# Designing a minibinder against a Stachybotrys But2 domain protein

The target is the ubiquitin 3 binding protein But2 C-terminal domain-containing protein from Stachybotrys, and the binder is a 65-residue miniprotein. All structures and binding effects here are model predictions, not experimental findings.

Target sequence: MRLTAIILTLAGSALALPVAEPIEPAFTAVTHSGSGCPQDTSVESIDGGKSYKIHGFSSRAPGPDTTQNCALHLNAGGQSKLQLSLKHATVRAHGYFPSGAGLTYYLTNFWTSQPANTGTTTGTWTNSGGTINGPLVVEIEVPADERVWSKCGETDIMNPNFRVVLQDTGYYGTRNSLVTTETLTYVWREC

Starting design: MSEEERELLQRLLEEARRRSGGKAELFPVYVLRIHPDGSTSFWRDPDTWVIRDEKEAYVIPFEHE

Predicted complex (target, then binder):
């Protein structure tokens, strides 16, 4: 007996709702740049290209490293009738922030074929509690009106860039075994 | 946190301490969320812990509702 007979008995609903299978972006090449991840430092792709270990990221205040950034350059394969954008970024690292210290976080993104079309998301945090000295996760969701979209169906380079600016005294980044790890999530839309 | 989760966490910490000569430590995880409007929220993540020593950091997520 065949499964097709069971399908016919479900005639009250759309048999094949066209639910596009979730498509993970295919990243064929990954490079990096920025003061927090210069090209001669290690950035390691993990979890099938969803996350990146940024071994050399180290922002420290006071001093010349108070501001640090890491841009990833992700060659993303296009999908017919779809456009891709960055939805969310999560960074996990070591944070040291005594009371009154803090950071400003920037996430910018653009597509190499459209460099004038740049989205920026930012937030500022000041620690009003006791000293933080350990794992600190920074989560940022890109507002819908700051999302920048690839051209329809086209392969292109996405350039997400996170930047940390420390206020007074503090640290954010890789420390010993706790390696700065950035996880990115994406959204597709029909075009 | 359930008693079972606490016991698992303690066993993982003890194993990590054995491998590291007593140097592994347990850390709570803090989260800074930057909202679409630029405002921020800050809290301790009740579901996630980190055990780390000189060589390894191990993220331990517990599933709560």
């Amino acid at each position: 007996m065949r499964l097709t007979a069971i399908i016919l008995t479900l005639a009250g609903s759309a048999l094949a709702l066209p639910v596009a299978e979730p498509i993970e972006p295919a990243f064929t090449a990954v490079t990096h740049s920025g003061s927090g991840c210069p090209q001669d430092t290690s950035v390691e792709s993990i979890d099938g290209g969803k996350s990146y270990k940024i071994h050399g990221f180290s922002s420290r205040a006071p001093g010349p490293d108070t501001t640090q950034n890491c841009a990833l350059h992700l060659n993303a394969g296009g999908q017919s009738k779809l456009q891709l954008s960055l939805k969310h970024a999560t960074v996990r690292a070591h944070g040291y922030f005594p009371s009154g210290a803090g950071l400003t976080y920037y996430l910018t993104n653009f597509w190499t074929s459209q460099p004038a079309n740049t989205g920026t998301t930012t937030g500022t945090w000041t620690n009003s509690g006791g000293t933080i000295n350990g794992p600190l996760v920074v989560e940022i969701e890109v507002p819908a009106d700051e999302r920048v979209w690839s051209k329809c169906g086209e392969t292109d380079i996405m350039n997400p860039n996170f930047r940390v600016v420390l206020q007074d005294t503090g640290y954010y980044g890789t420390r010993n075994s706790l390696v700065t790890t950035e996880t990115l999530t994406y959204v597709w839309r029909e075009c | 946190m359930s008693e079972e989760e606490r016991e698992l966490l303690q066993r993982l910490l003890e194993e990590a301490r054995r491998r590291s000569g007593g140097k592994a430590e347990l850390f709570p995880v803090y989260v800074l969320r930057i909202h679409p409007d630029g405002s921020t929220s800050f809290w301790r993540d009740p579901d996630t812990w980190v055990i780390r020593d000189e060589k390894e950091a191990y993220v331990i997520p517990f599933e709560h509702e």

The starting design lays its first strand alongside a target strand, with binder Tyr30, Leu32 and Ile34 making backbone hydrogen bonds to target Pro135, Val137 and Glu139. Binder Leu32, Ile34 and Phe42 cover a hydrophobic patch that includes target Leu103, Tyr105, Trp125 and Ile132, while binder Arg33 forms a salt bridge with target Glu139. The binder's third and fourth strands and the loop between them meet target His94, Ser177 and Leu178.

## The first strand and the loop facing target Ser177

The first design carries Phe27Tyr/Glu56Arg. Binder Phe27 rests against target Pro135, and the backbone of binder Glu56 hydrogen bonds to target Ser177. The pair is evaluated for its effect on binding, and the predicted call is neutral, so the starting design stays. Both contacts survive, probably because tyrosine keeps the ring and a backbone bond can tolerate a different side chain.

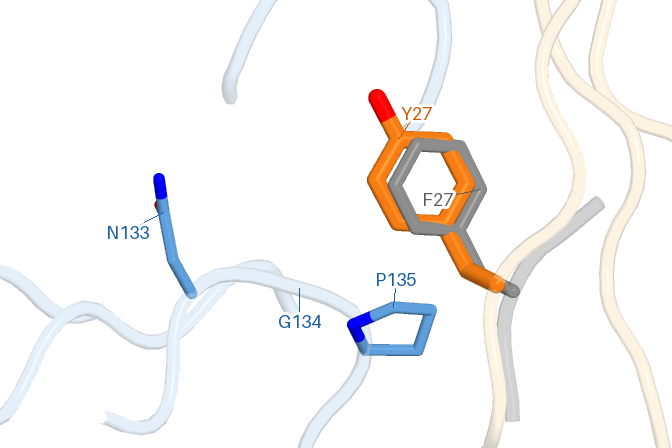
Phe27Tyr near target Asn133, Gly134 and Pro135, with the old side chain in gray, the new one in orange and target residues in blue. In every panel, a dashed line is a polar contact in that particular model; the text follows the consensus of the predictions, so the two can differ.

In Pro28Ile/Glu56Leu, the binder proline being replaced only grazes target Pro135, and Glu56 again offers its backbone to target Ser177. There is reason to expect weaker binding, and the pair is dropped. Ile28 brushes target Gly134 and Pro135, and Leu56 keeps the hydrogen bond. Losing proline's rigidity or exposing hydrophobic side chains could be costly, but the two mutations cannot be separated.

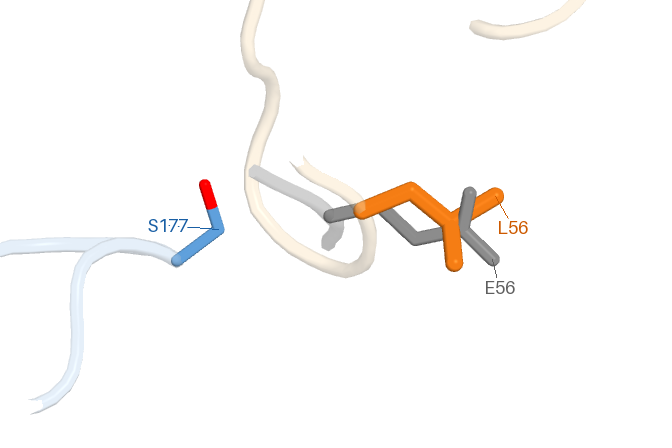
Glu56Leu beside target Ser177.

Tyr30Lys replaces a binder residue that leans on target Ile132 and pairs through its backbone with target Pro135 and Val137. Predicted association is on par with the starting design, which is retained. Lys30 loses the Ile132 contact but keeps the strand pairing, and binder Arg52 gains a hydrogen bond to the backbone of target Arg175. The backbone seems to matter more than the ring here.

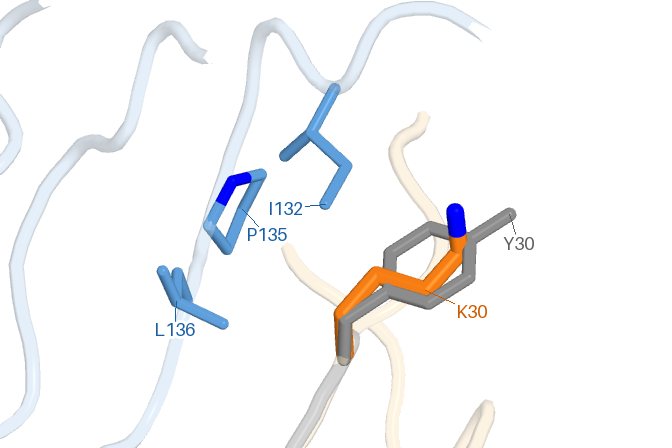
Tyr30Lys with target Ile132, Pro135 and Leu136.

Glu54His alters a binder loop residue in marginal contact with target Ser177. The computed call is unfavorable, and the mutation is set aside. His54 lightly touches target Asn176 as well as Ser177, a difference too small to explain the result.

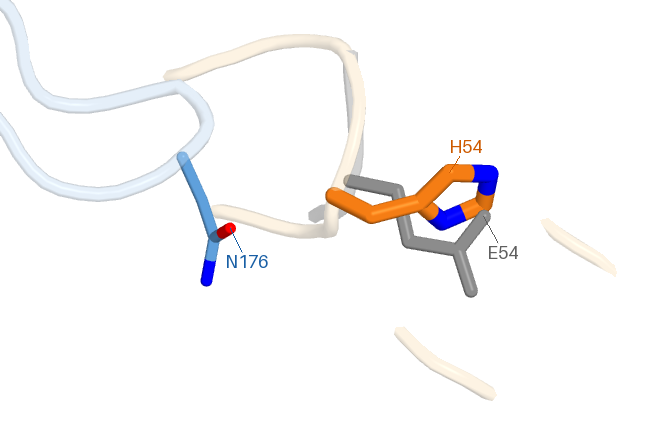
Glu54His near target Asn176.

## The fourth strand and target Leu178

Val59Phe sits on the binder's fourth strand, where valine has no lasting contact with the target. There is reason to expect stronger binding, and this becomes the best design so far. Phe59 reaches target Arg92, Pro135 and Leu178, and binder Arg52 picks up the hydrogen bond to the backbone of target Arg175. The ring probably fills space that valine leaves empty, and both leucine and the long arginine side chain make good neighbors for an aromatic group.

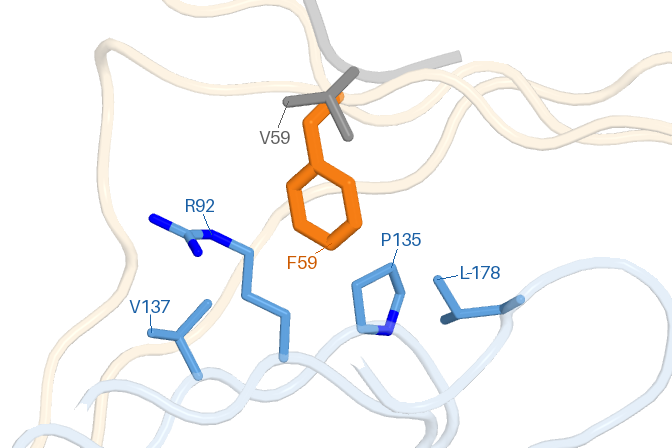
Val59Phe among target Arg92, Pro135, Val137 and Leu178.

Ala57Tyr changes a nearby binder residue that now nestles against target Ser177 and Leu178. Predicted association is strongly disfavored relative to the best design so far, and alanine stays. Tyr57 adds a contact with target Pro135, but binder Arg52 loses its hold on target His94, Arg175 and Leu178. The ring seems to crowd a spot that is already closely fitted.

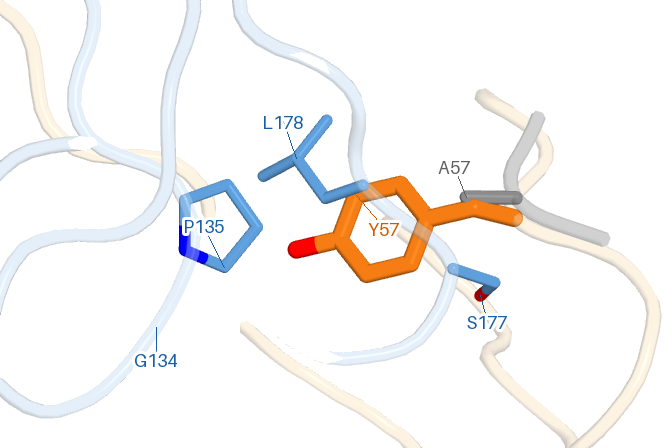
Ala57Tyr with target Gly134, Pro135, Ser177 and Leu178.

## Along the paired strand

Phe27Glu removes the binder ring that lies against target Pro135. The predicted call is favorable, and the mutation is carried forward with Phe59. Glu27 touches the same proline, so the contacts do not explain the gain. One possibility is that this position is exposed enough to suit a charged side chain better than a hydrophobic one.

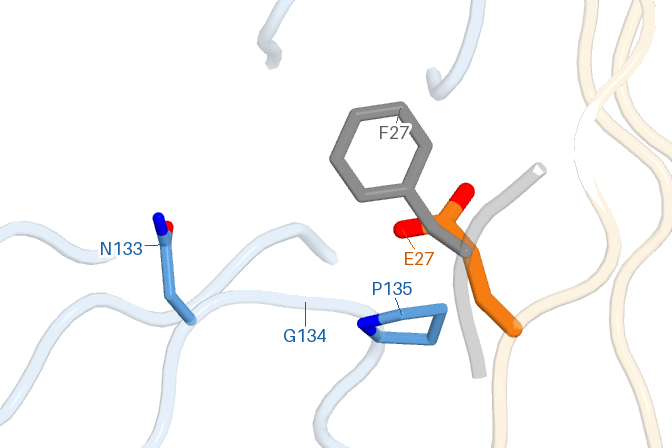
Phe27Glu beside target Asn133, Gly134 and Pro135.

Pro36Ala lies in the binder loop after the first strand, where proline meets target Glu141 and Pro143. Binding is expected to be neither stronger nor weaker, and proline is kept. Ala36 holds both contacts, and binder Ile34 gains a backbone hydrogen bond with target Glu141. A small side chain appears sufficient here.

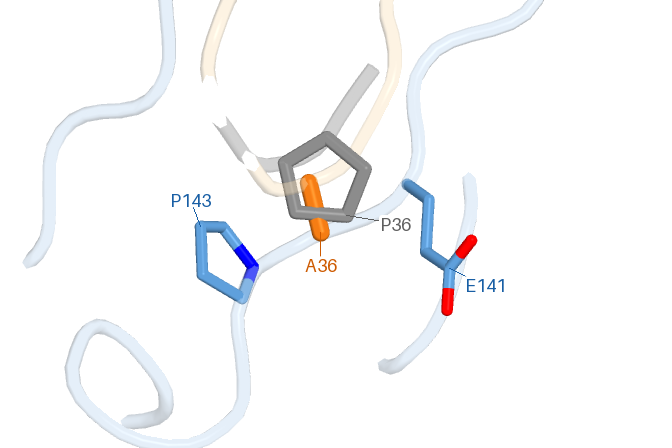
Pro36Ala next to target Glu141 and Pro143.

Thr48Arg/Glu54Asp combines a mutation on the binder's third strand, where Thr48 makes no persistent target contact, with one at Glu54, which skims target Ser177. Modelled association is favored over the best design so far, and both mutations are adopted. Arg48 forms a salt bridge with target Glu139, Asp54 still only skims Ser177, and binder Glu63 comes against target Arg92. The new charge pair is the likeliest cause, although neither mutation is tested alone.

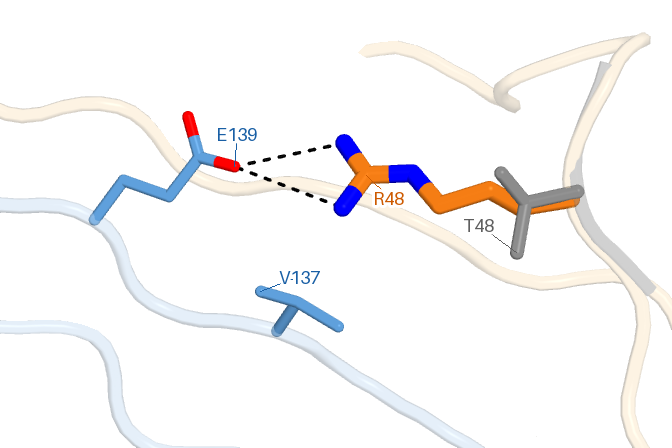
Thr48Arg with target Val137 and Glu139.

Leu32Phe enlarges a binder side chain seated on target Leu103, Trp125 and Val138, whose backbone pairs with target Val137 and Glu139. The computed call is neutral, so leucine remains. Phe32 keeps all of this and extends to target Gly123 and Thr124, while binder Ile34 reaches target Thr122. The patch apparently has room for a ring, but leucine may already cover the part that matters.

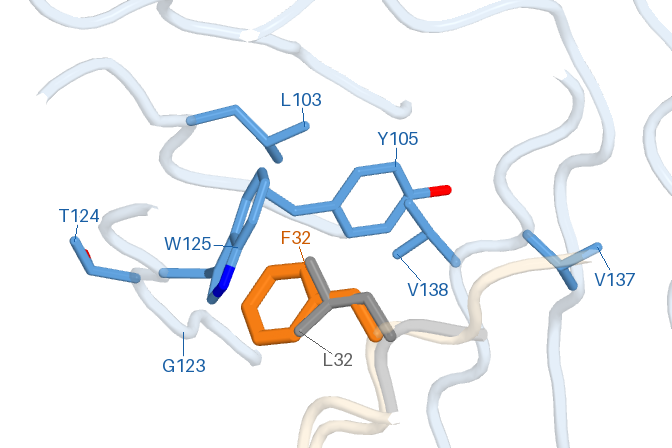
Leu32Phe in the target patch around Leu103, Tyr105, Gly123, Thr124, Trp125 and Val138.

## Around target His94 and Arg175

Glu27Trp/Arg52Asp replaces binder Glu27, against target Pro135, and binder Arg52, which hydrogen bonds to target His94 and the Arg175 backbone and lies along Leu178. There is reason to expect much weaker binding, and the pair is discarded. Trp27 spreads over target His94, Asn133, Gly134 and Pro135, while Asp52 trades the arginine's contacts for target Asn176 and Ser177.

Other contacts shift too. Binder Glu25 gains a salt bridge with target Arg175, and binder Tyr30 reaches target Gly134 and Leu136. Meanwhile binder Arg48, Asp53 and Glu63 lose their links to target Glu139, Ser177 and Arg92, respectively. The binder seems to settle differently, and either mutation could be responsible.

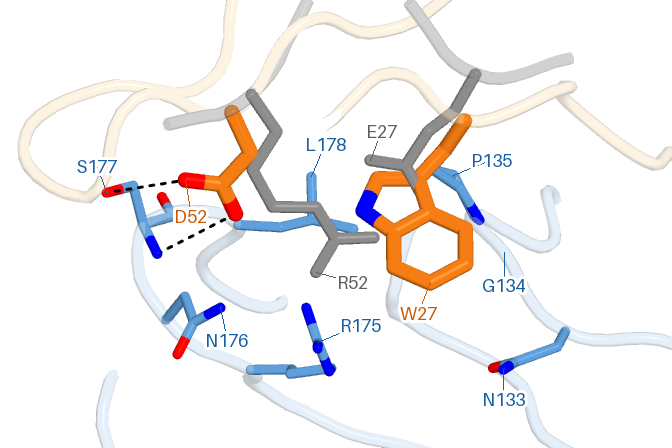
Glu27Trp/Arg52Asp with target Asn133 to Pro135 and Arg175 to Leu178.

Arg52Gln/Tyr58Val replaces the same binder arginine, with its contacts to target His94, Arg175 and Leu178, along with binder Tyr58, which has no regular target partner. Predicted association is on par with the best design so far, which is unchanged. Gln52 hydrogen bonds to target Ser177 instead, Val58 stays out of contact, and binder Glu63 leaves target Arg92. Arginine therefore looks replaceable, at least alongside Val58, so losing its contacts may not fully account for the results with Tyr57 or Asp52.

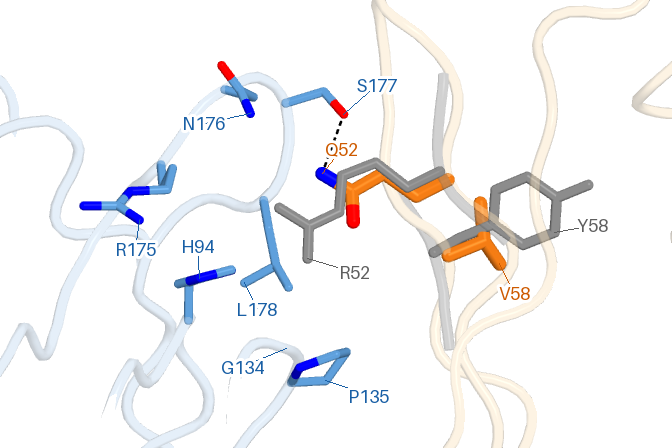
Arg52Gln/Tyr58Val with target His94, Pro135 and Arg175 to Leu178.

## The loop facing target Pro143

Pro36Ala returns, now in a binder that also has Arg48 and Asp54, with the proline still against target Glu141 and Pro143. The predicted call is again neutral, and the mutation is not kept. This time Ala36 touches only Glu141, which suggests that the Pro143 contact contributes little.

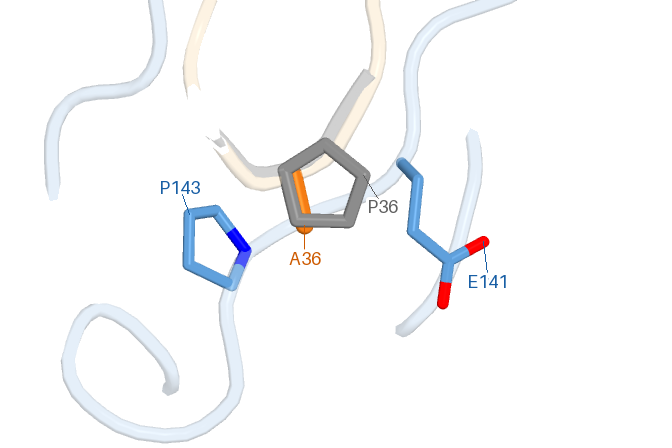
Pro36Ala near target Glu141 and Pro143.

## Around target Arg92

Ala57Glu puts a charge where the binder's alanine sits against target Ser177 and Leu178. There is reason to expect weaker binding, and alanine is retained. Glu57 makes a salt bridge with target Arg92 and still touches Leu178, but binder Phe59 loses Leu178 and binder Glu63 loses Arg92. As with tyrosine, a larger side chain here seems to unsettle its neighbors by more than its own new contact is worth.

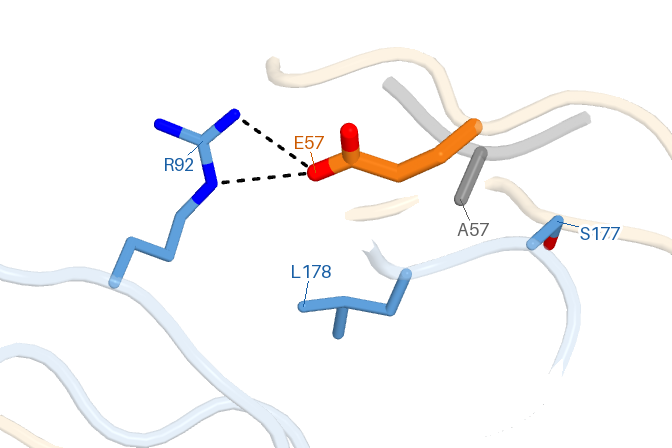
Ala57Glu with target Arg92, Ser177 and Leu178.

Phe59Val restores the starting residue in place of a binder ring that now lies against target Arg92, Val137 and Leu178. Computed association is disfavored relative to the best design so far, so phenylalanine stays. Val59 reaches only Arg92, while binder Thr40 and Glu63 lose contact with target Gly123 and Arg92, respectively. The result supports the idea that the ring is needed to span this gap.

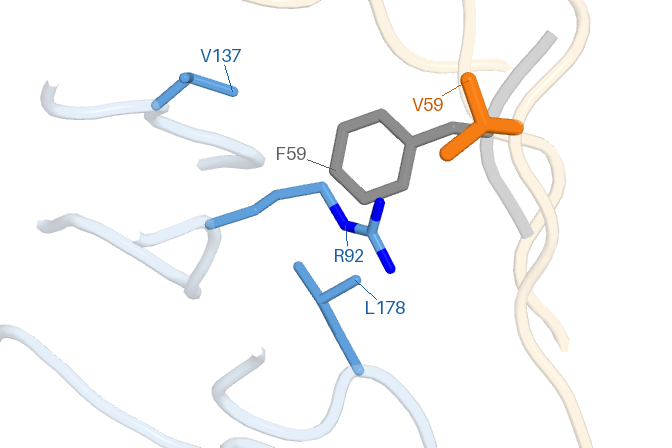
Phe59Val among target Arg92, Val137 and Leu178.

## The first strand and the hydrophobic patch

Glu25Arg/Leu32Phe changes binder Glu25, which has no stable target contact, and binder Leu32, on target Leu103, Trp125 and Val138. The predicted call is neutral, and neither mutation is carried forward. Arg25 finds no partner, Phe32 again extends to target Gly123 and Thr124, and binder Ile34 reaches target Thr122. Binder Thr40 loses Gly123, and binder Glu63 comes close to the like charge of target Asp47. As before, wider coverage of the patch brings no evident benefit.

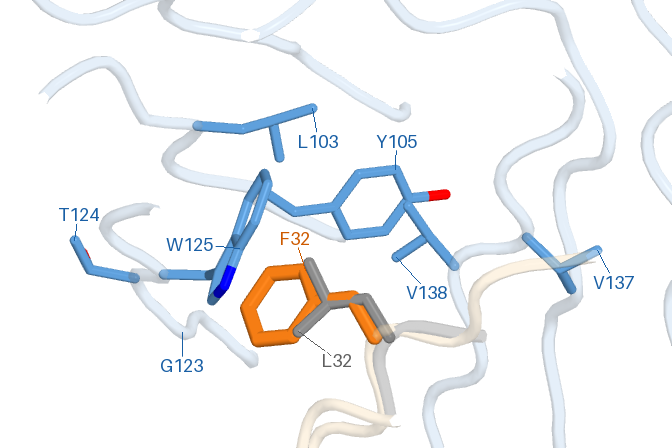
Leu32Phe with target Leu103, Tyr105, Gly123, Thr124, Trp125 and Val138.

## The final design

The best design overall carries Phe27Glu/Thr48Arg/Glu54Asp/Val59Phe. It is predicted to bind far better than the starting design, and its interface is modelled with confidence.

Final sequence: MSEEERELLQRLLEEARRRSGGKAELEPVYVLRIHPDGSTSFWRDPDRWVIRDDKEAYFIPFEHE

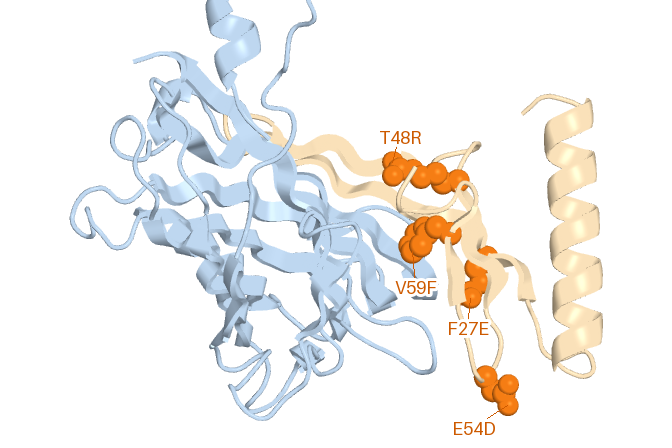
The final complex, with the target in pale blue, the binder in pale orange and the side chains that differ from the start as orange spheres.

## What this target wants from a binder

The modelled interface rests on backbone pairing between binder positions 30, 32 and 34 and the target strand from Pro135 to Glu141. Hydrophobic side chains at binder 32, 34 and 42 cover the patch around target Trp125, although only position 32 is varied, and there leucine and phenylalanine do about equally well.

The predictions favor phenylalanine over valine at binder 59, against target Arg92, Val137 and Leu178, with a small alanine at 57. They prefer glutamate to phenylalanine at 27. They also favor arginine at 48, joining binder Arg33 at target Glu139, though that evidence is shared with Asp54. Binder positions 30 and 36 tolerate lysine and alanine, respectively, and 52 can take glutamine, at least together with Val58.

The predictions argue against tyrosine or glutamate at binder 57, histidine at 54, and the combinations Pro28Ile/Glu56Leu and Glu27Trp/Arg52Asp. New contacts look most useful where they fill an empty space or pair with a charge while leaving the neighboring contacts in place.